# Designing a minibinder against CheW

The binder covers a mixed surface on CheW from Cyanophyceae, made of strands, their neighbouring loops and short helical stretches. Nonpolar side chains lie there among charged ones and exposed backbone groups. The binder, a helical protein of 77 residues, meets this surface mainly with helices 1 and 4.

Target sequence: MIGAKAIDTETMVATPGAFDVQECFAIRVGENVRLALPADLVREVAQIPPGEVCPLPGVPAALLGVVNRTGQLCWVLDLGAFLGLTGVASEAQQLLTTILVTTGNRRLALVVTALEGIFTADQPQVVPLPQQLQQRYRELFQGLVYRRGEALALLLPETVLAHLE

Starting binder sequence: MSEEKLEELLKDARILAEIFGGSEEEKKIIEKLVRKMYKKGGGEELVEEYADKLSADMAKALRILYEIVEEVLEKER

Co-folded model of the target and the binder:
């Protein structure tokens, strides 16, 4: 009775590349640059006062410092600035919109311009970036996902961390 | 000039303009400029000319595309 159909169904659902349930957070960096994060990598979304971020000497400017989140330190990264875009303005009164991800042994709080919601990708397969675009972003992106026909670049947080070290 | 290479560059331009949130008008401008850069050169002047005629993100996208076009042209020499 039950056979290859069940396996095929599970294979079609269970084999997407870097994200399993096809759910992503849509985020915006710079003014209007559209990125996606796999939802299962996101631990927390928080608004953080800039004054809670403790700066570190001798690090790249995009690395704003560290913040204490429930007794654990997280690196705070201005993602737009890291990507060579307009970073988040350093207004003393402006809360930082942050998305906490965990990759490897580190917690990384990504500062973004906006969180624009959660969506289901139009299809489970990540579409590869052209090689020239991928080389320029140091393979920071797994590829493209689509939200109602509009492309978003799928960020790989683990490679972001590797570029900081 | 290779028509195949131009089509690859225009694909790159469409993808980058979409990710960078360009308006439909900005997307058309980017495609036209990439075509012009590949076929006629003058890419640095075009990037400078359009720096304040595009949104900040799209101006950055154009510079990225200019650099890609220059690498393609260098390989074709």
């Amino acid at each position: 009775m039950i056979g290859a159909k069940a396996i095929d169904t599970e294979t079609m659902v269970a084999t997407p590349g870097a994200f399993d349930v096809q759910e992503c957070f849509a985020i915006r960096v710079g003014e209007n640059v559209r990125l996606a994060l796999p939802a299962d990598l996101v631990r927390e979304v928080a608004q953080i006062p800039p004054g809670e971020v403790c700066p570190l000497p001798g690090v790249p400017a995009a690395l704003l410092g560290v913040v204490n989140r429930t007794g654990q330190l997280c690196w705070v990264l201005d993602l737009g600035a890291f990507l060579g875009l307009t970073g988040v303005a350093s207004e003393a009164q402006q809360l930082l919109t942050t998305i906490l991800v965990t990759t490897g042994n580190r917690r990384l709080a990504l500062v973004v311009t906006a969180l624009e919601g959660i969506f289901t990708a139009d299809q489970p397969q990540v579409v590869p970036l052209p090689q020239q675009l991928q080389q320029r972003y140091r393979e920071l992106f797994q590829g493209l996902v689509y939200r109602r026909g509009e492309a978003l670049a799928l960020l790989l947080p683990e490679t972001v961390l590797a570029h900081l070290e | 000039m290779s028509e195949e290479k131009l089509e690859e560059l225009l694909k790159d331009a469409r993808i980058l303009a979409e990710i960078f949130g360009g308006s439909e008008e900005e997307k058309k401008i980017i495609e036209k400029l990439v075509r012009k850069m590949y076929k006629k050169g003058g890419g640095e002047e075009l990037v400078e000319e359009y720096a304040d005629k595009l949104s900040a993100d799209m101006a950055k996208a154009l510079r990225i595309l200019y650099e890609i076009v220059e690498e393609v042209l260098e390989k074709e020499r």

All structures and binding changes here are computed predictions, not experimental observations. Each mutant carries changes to the binder and is compared with the working design, the best one so far.

## The strands and the Leu133 helix

Q: Are p.Glu18Val and p.Ile19Tyr likely to harm binding?

A: Yes, a large loss is predicted. In binder helix 1, Glu18 hydrogen-bonds to the backbone of target Ala151, while Ile19 rests on target Leu144 and Ala153 and makes a backbone hydrogen bond with Arg34. The mutant cannot be placed reliably. Valine lacks glutamate's bonding group and tyrosine may crowd the strands, so either could be responsible.

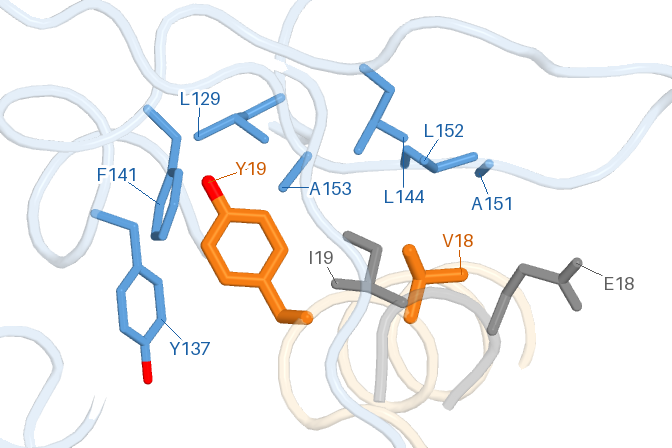
Changes p.Ile19Tyr and p.Glu18Val near target Leu144, Ala151 and Ala153, with old side chains gray, new ones orange and target residues blue. Only one of the repeated predictions is pictured each time, with dashes for its possible hydrogen bonds; a bond that most other predictions lack is treated as absent in the text.

Q: What do p.Leu16Ile and p.Ile68Gln do to the interaction?

A: They are predicted to loosen it greatly. Binder Leu16 and Ile68, from helices 1 and 4, both lean on target Leu133, and Ile68 also meets Gln132 and Arg136. No dependable binding arrangement remains. Altered branching and a polar amide may together spoil this nonpolar contact.

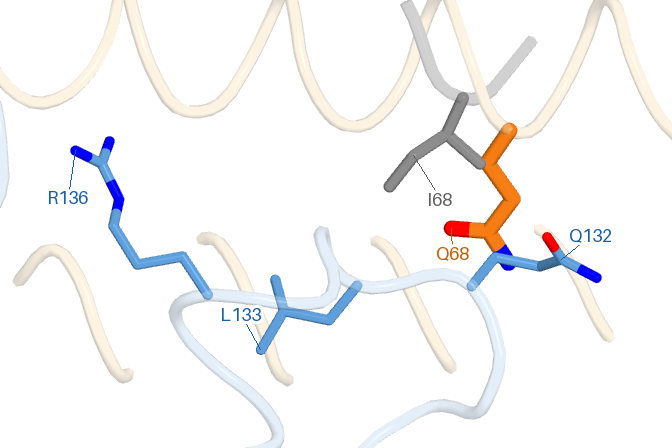
Change p.Ile68Gln with target Gln132, Leu133 and Arg136.

Q: Would ordering p.Glu18Trp with p.Ile64Glu give me a better binder?

A: No, a much worse one is expected, with no clear placement. Tryptophan replaces the carboxylate beside target Ala151 with a bulky ring. Binder Ile64, in helix 4, only grazes target Arg136 and Tyr137, but a charge there might be poorly accommodated.

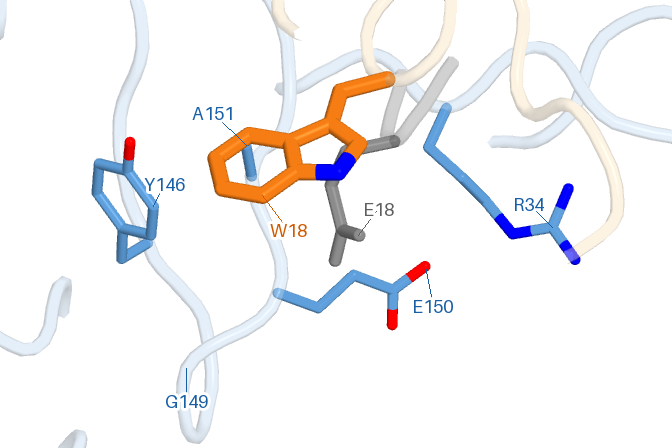
Change p.Glu18Trp with target Arg34, Glu150 and Ala151.

Q: Are p.Ile19Thr and p.Ala56Val likely to be harmful?

A: Yes, the predicted harm is severe. The binder adopts a different pose, with Thr19 against target Leu56 and Trp75 instead of its former strand partners. Binder Ala56 in helix 4 brushed target Glu31, whereas Val56 has no lasting contact. A hydroxyl may suit the nonpolar strand patch poorly, although its effect is not isolated.

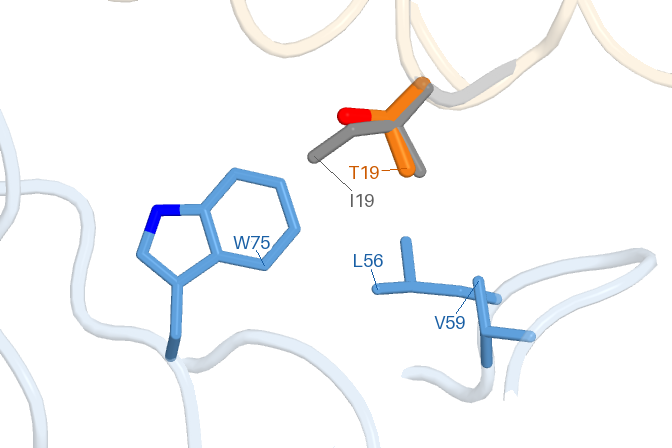
Change p.Ile19Thr with target Leu56, Val59 and Trp75, the old binder laid onto the new pose.

Q: How do p.Leu16Phe and p.Glu18Leu affect the interaction?

A: It loosens sharply in the prediction, and the binder's position becomes uncertain. Phenylalanine may be too large where leucine met target Leu133, and Leu18 has no side-chain group to bond with the backbone of target Ala151.

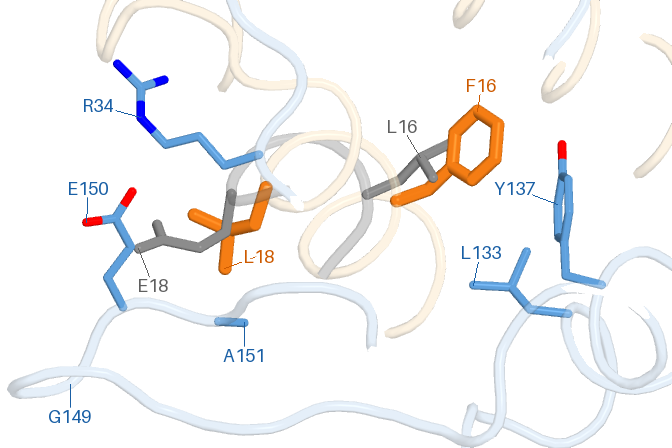
Changes p.Glu18Leu and p.Leu16Phe with target Leu133, Tyr137, Glu150 and Ala151.

## The loops at Glu31 and Gly84

Q: Would ordering p.Asp57Asn with p.Lys60Thr improve my binder?

A: No, it is predicted to be far worse. In binder helix 4, Asp57 hydrogen-bonds to the backbone of target Glu31 and Asn32. Lys60 bonds to the backbone of target Gly84 and lies against Leu85. Asparagine would remove a like charge near Glu31, yet no reliable complex emerges. The amide may bond less well, or threonine may be too short to reach its loop.

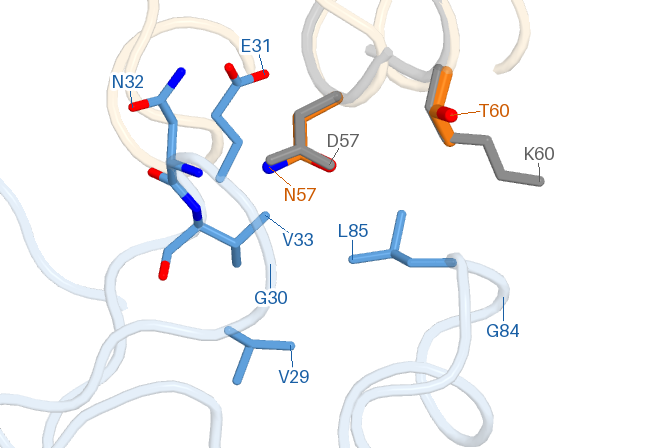
Changes p.Asp57Asn and p.Lys60Thr with target Glu31, Asn32, Gly84 and Leu85.

Q: Are p.Ala56Val and p.Asp57Glu likely to hurt binding?

A: Yes, a steep decline is predicted. Binder Glu57 keeps the hydrogen bond to target Glu31's backbone and the contact with Val33, but loses the bond to Asn32. Binder Val56 again has no stable partner. The longer acid may fit the loop less well, and valine, which favors helices less than alanine does, may add to the cost.

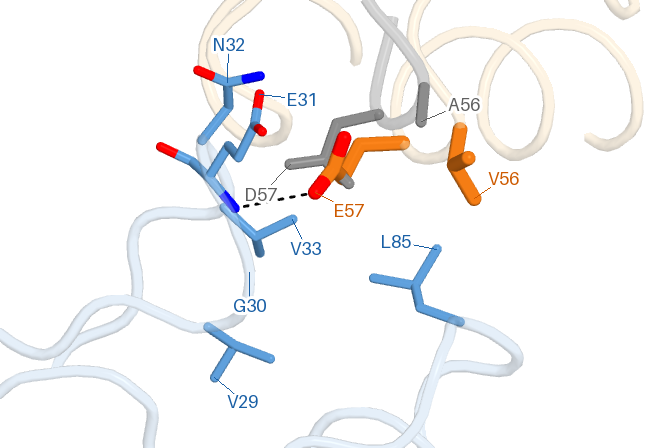
Changes p.Asp57Glu and p.Ala56Val with target Glu31, Asn32 and Val33.

Q: What do p.Asp57Pro and p.Glu67Gln do to the interaction?

A: They are expected to loosen it drastically, leaving no trustworthy pose. Proline cannot reproduce aspartate's hydrogen bonds to the target loop and may distort helix 4. Further along that helix, glutamine removes the charge behind binder Glu67's salt bridge with target Arg136.

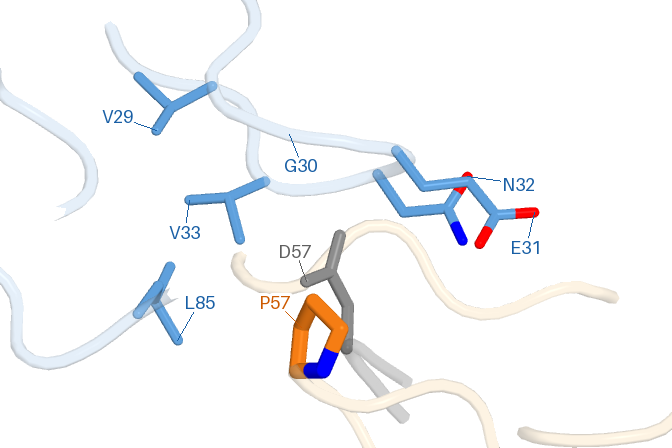
Change p.Asp57Pro with target Glu31, Asn32 and Val33.

## Around Arg34 and Arg136

Q: Would ordering p.Ile19Val with p.Lys27Arg give me a better binder?

A: Yes, a better one is predicted. Binder Val19 keeps the backbone hydrogen bond with target Arg34 and now rests on Ala151 instead of Leu144 and Ala153. A smaller side chain that stays nonpolar may sit more comfortably on these strands. In binder helix 2, Lys27 had no consistent contact, and Arg27 approaches the like-charged target Arg34, which does not explain a gain. Neither change can take sole credit, and both enter the working design.

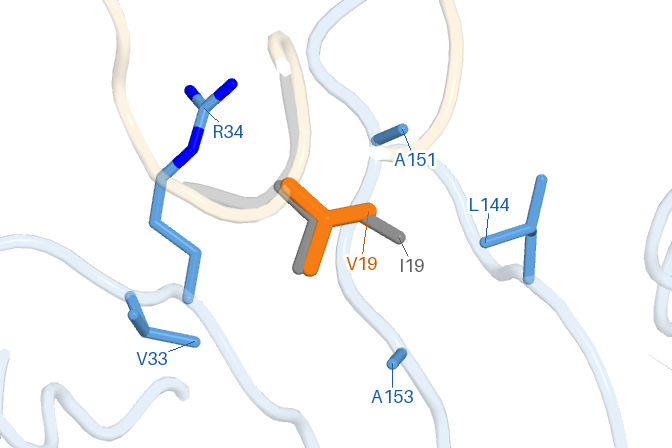
Change p.Ile19Val with target Arg34, Leu144, Ala151 and Ala153.

Q: Are p.Glu18Trp and p.Ile68Val likely to be harmful?

A: Yes, heavily so in the prediction, which finds no secure placement. Tryptophan again displaces the glutamate that bonds to target Ala151. Valine stays nonpolar but may not span target Gln132, Leu133 and Arg136 as isoleucine does.

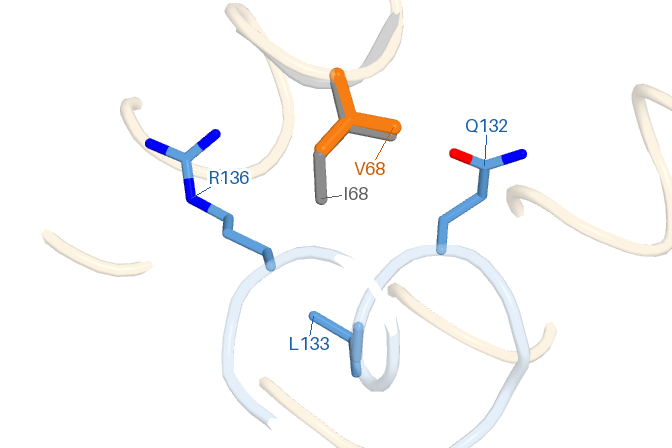
Change p.Ile68Val with target Gln132, Leu133 and Arg136, the mutant laid onto the earlier design's pose.

Q: How do p.Glu8Lys and p.Glu71Tyr affect the interaction?

A: They weaken predicted binding greatly, and the pose is unresolved. Binder Glu71 in helix 4 forms a salt bridge with target Arg136, which tyrosine cannot replace. Binder Glu8 in helix 1 has no regular target partner, so contacts say little about its charge reversal.

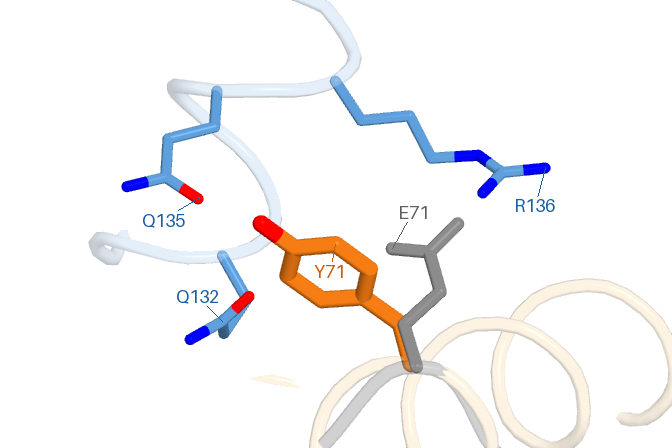
Change p.Glu71Tyr with target Gln132, Gln135 and Arg136.

## Pro130, its adjoining helix and the facing loops

Q: Would ordering p.Lys11Asn with p.Asp57Glu improve my binder?

A: No, a worse binder is expected. In binder helix 1, Asn11 skims target Pro130, where lysine had no firm contact. This time binder Glu57 keeps the hydrogen bonds to the backbone of target Glu31 and Asn32, but trades contact with Val33 for Gly30. Both mutants with glutamate here give up part of aspartate's fit, which suggests that length matters.

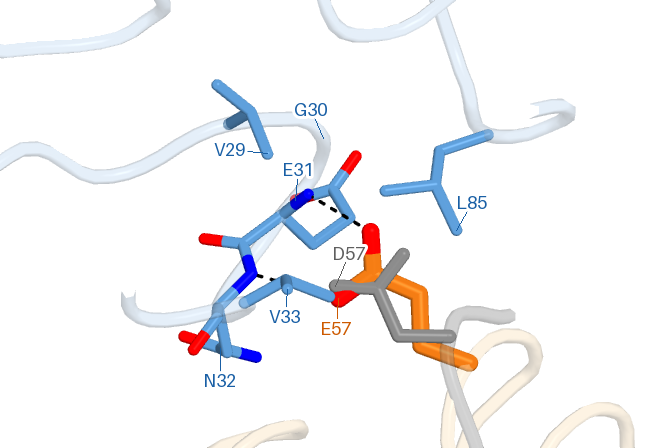
Change p.Asp57Glu with target Gly30, Glu31, Asn32 and Val33.

Q: Are p.Lys60Met and p.Glu67Ala likely to harm binding?

A: Yes, a major loss is predicted, with no convincing pose. In the working design, binder Lys60 makes only glancing contact with target Gly84 and Leu85. Losing Glu67's salt bridge to target Arg136 is therefore the more obvious suspect, though methionine is not cleared.

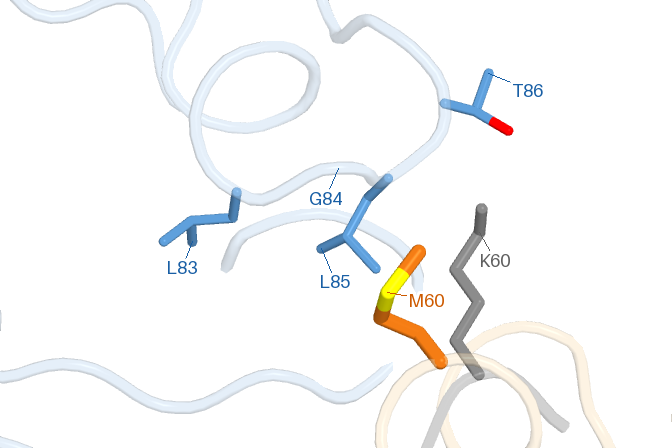
Change p.Lys60Met with target Gly84, Leu85 and Thr86.

Q: What do p.Leu16Tyr and p.Ala56His do to the interaction?

A: They loosen it substantially in the prediction, despite new contacts. Binder Tyr16 keeps target Leu133 and hydrogen-bonds to Tyr137, which binder Phe20 now also meets. Binder His56 only brushes the target loops, where binder Ser55 gains a bond to Glu31. Meanwhile, binder Asp57 loses its hold on target Asn32 and Val33. The larger side chains may shift the binder away from a better fit.

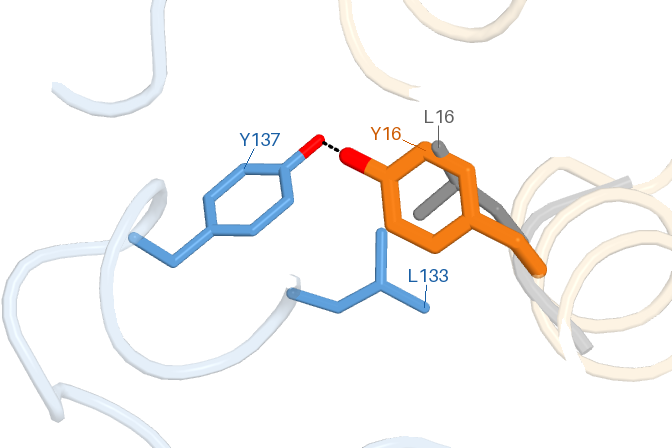
Change p.Leu16Tyr with target Leu133 and Tyr137.

Q: Would ordering p.Ile15Val with p.Lys60Phe give me a better binder?

A: Yes, the prediction is for a better one. In binder helix 1, Val15 keeps target Pro130 and Leu144 and adds Leu133, while binder Asp12 gains hydrogen bonds to the backbone of target Gln132 and Leu133. Binder Phe60 lies against target Gly84 and Leu85, which lysine hardly reached. Valine may let the helix settle closer while the ring covers the loop, but their contributions cannot be separated. Both join the working design.

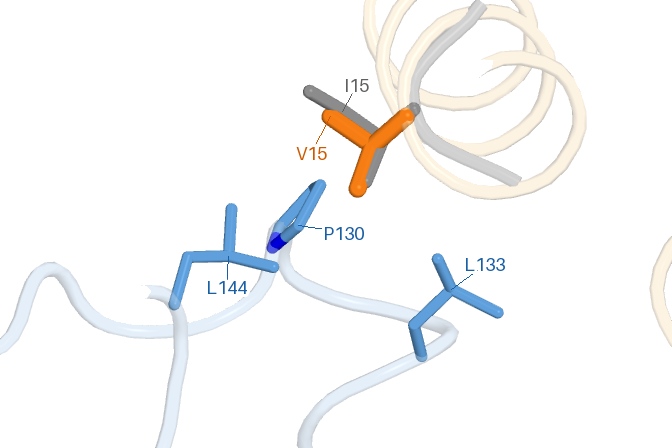
Change p.Ile15Val with target Pro130, Leu133 and Leu144.

Q: Are p.Arg27Glu and p.Glu67Gln likely to be harmful?

A: Yes, binding is predicted to fall markedly, and the complex is no longer well defined. In the working design, binder Arg27 now forms a salt bridge with target Glu150, and binder Glu67 forms one with target Arg136. The mutant removes the charge pairing for both, which plausibly outweighs any relief of repulsion near target Arg34.

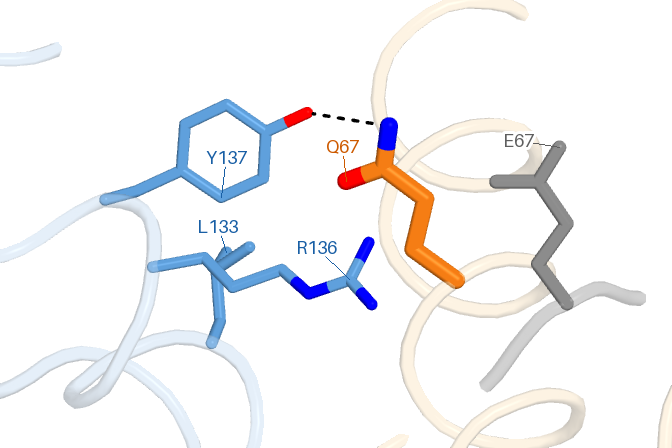
Change p.Glu67Gln with target Leu133, Arg136 and Tyr137.

## The complex as a whole

The best design carries p.Ile15Val, p.Ile19Val, p.Lys27Arg and p.Lys60Phe. It is predicted to bind far better than the starting binder, with a confidently modelled interface.

Final binder sequence: MSEEKLEELLKDARVLAEVFGGSEEERKIIEKLVRKMYKKGGGEELVEEYADKLSADMAFALRILYEIVEEVLEKER

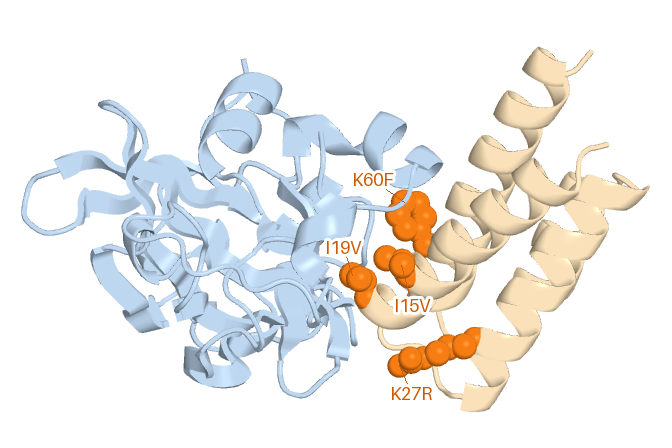
The final complex, with the target pale blue, the binder pale orange and side chains that differ from the start as orange spheres.

## What this surface asks of a binder

Because changes came in pairs, preferences at single positions are inferences. The predictions favor compact nonpolar side chains on binder helix 1: Val15 over target Pro130, Leu133 and Leu144, Leu16 on Leu133, and Val19 beside Ala151. Binder Phe20 and Phe60 cover target Val33, Gly84 and Leu85, while binder Ile64 and Ile68 lie along target Arg136.

They also favor acids that reach the target's backbone: binder Asp12 at Gln132 and Leu133, Glu18 at Ala151, and the short Asp57 at Glu31 and Asn32. Binder Glu67 pairs with target Arg136, and binder Arg27 with target Glu150. Binder Glu71 also appears worth keeping, although its bridge to Arg136 is not seen in the final model.

On the binder, the predictions argue against aromatic rings at 16, 18 and 19, polar replacements at 19, 64 and 68, enlarging Ala56, shortening Ile68, and replacing the acids at 18, 57 and 67.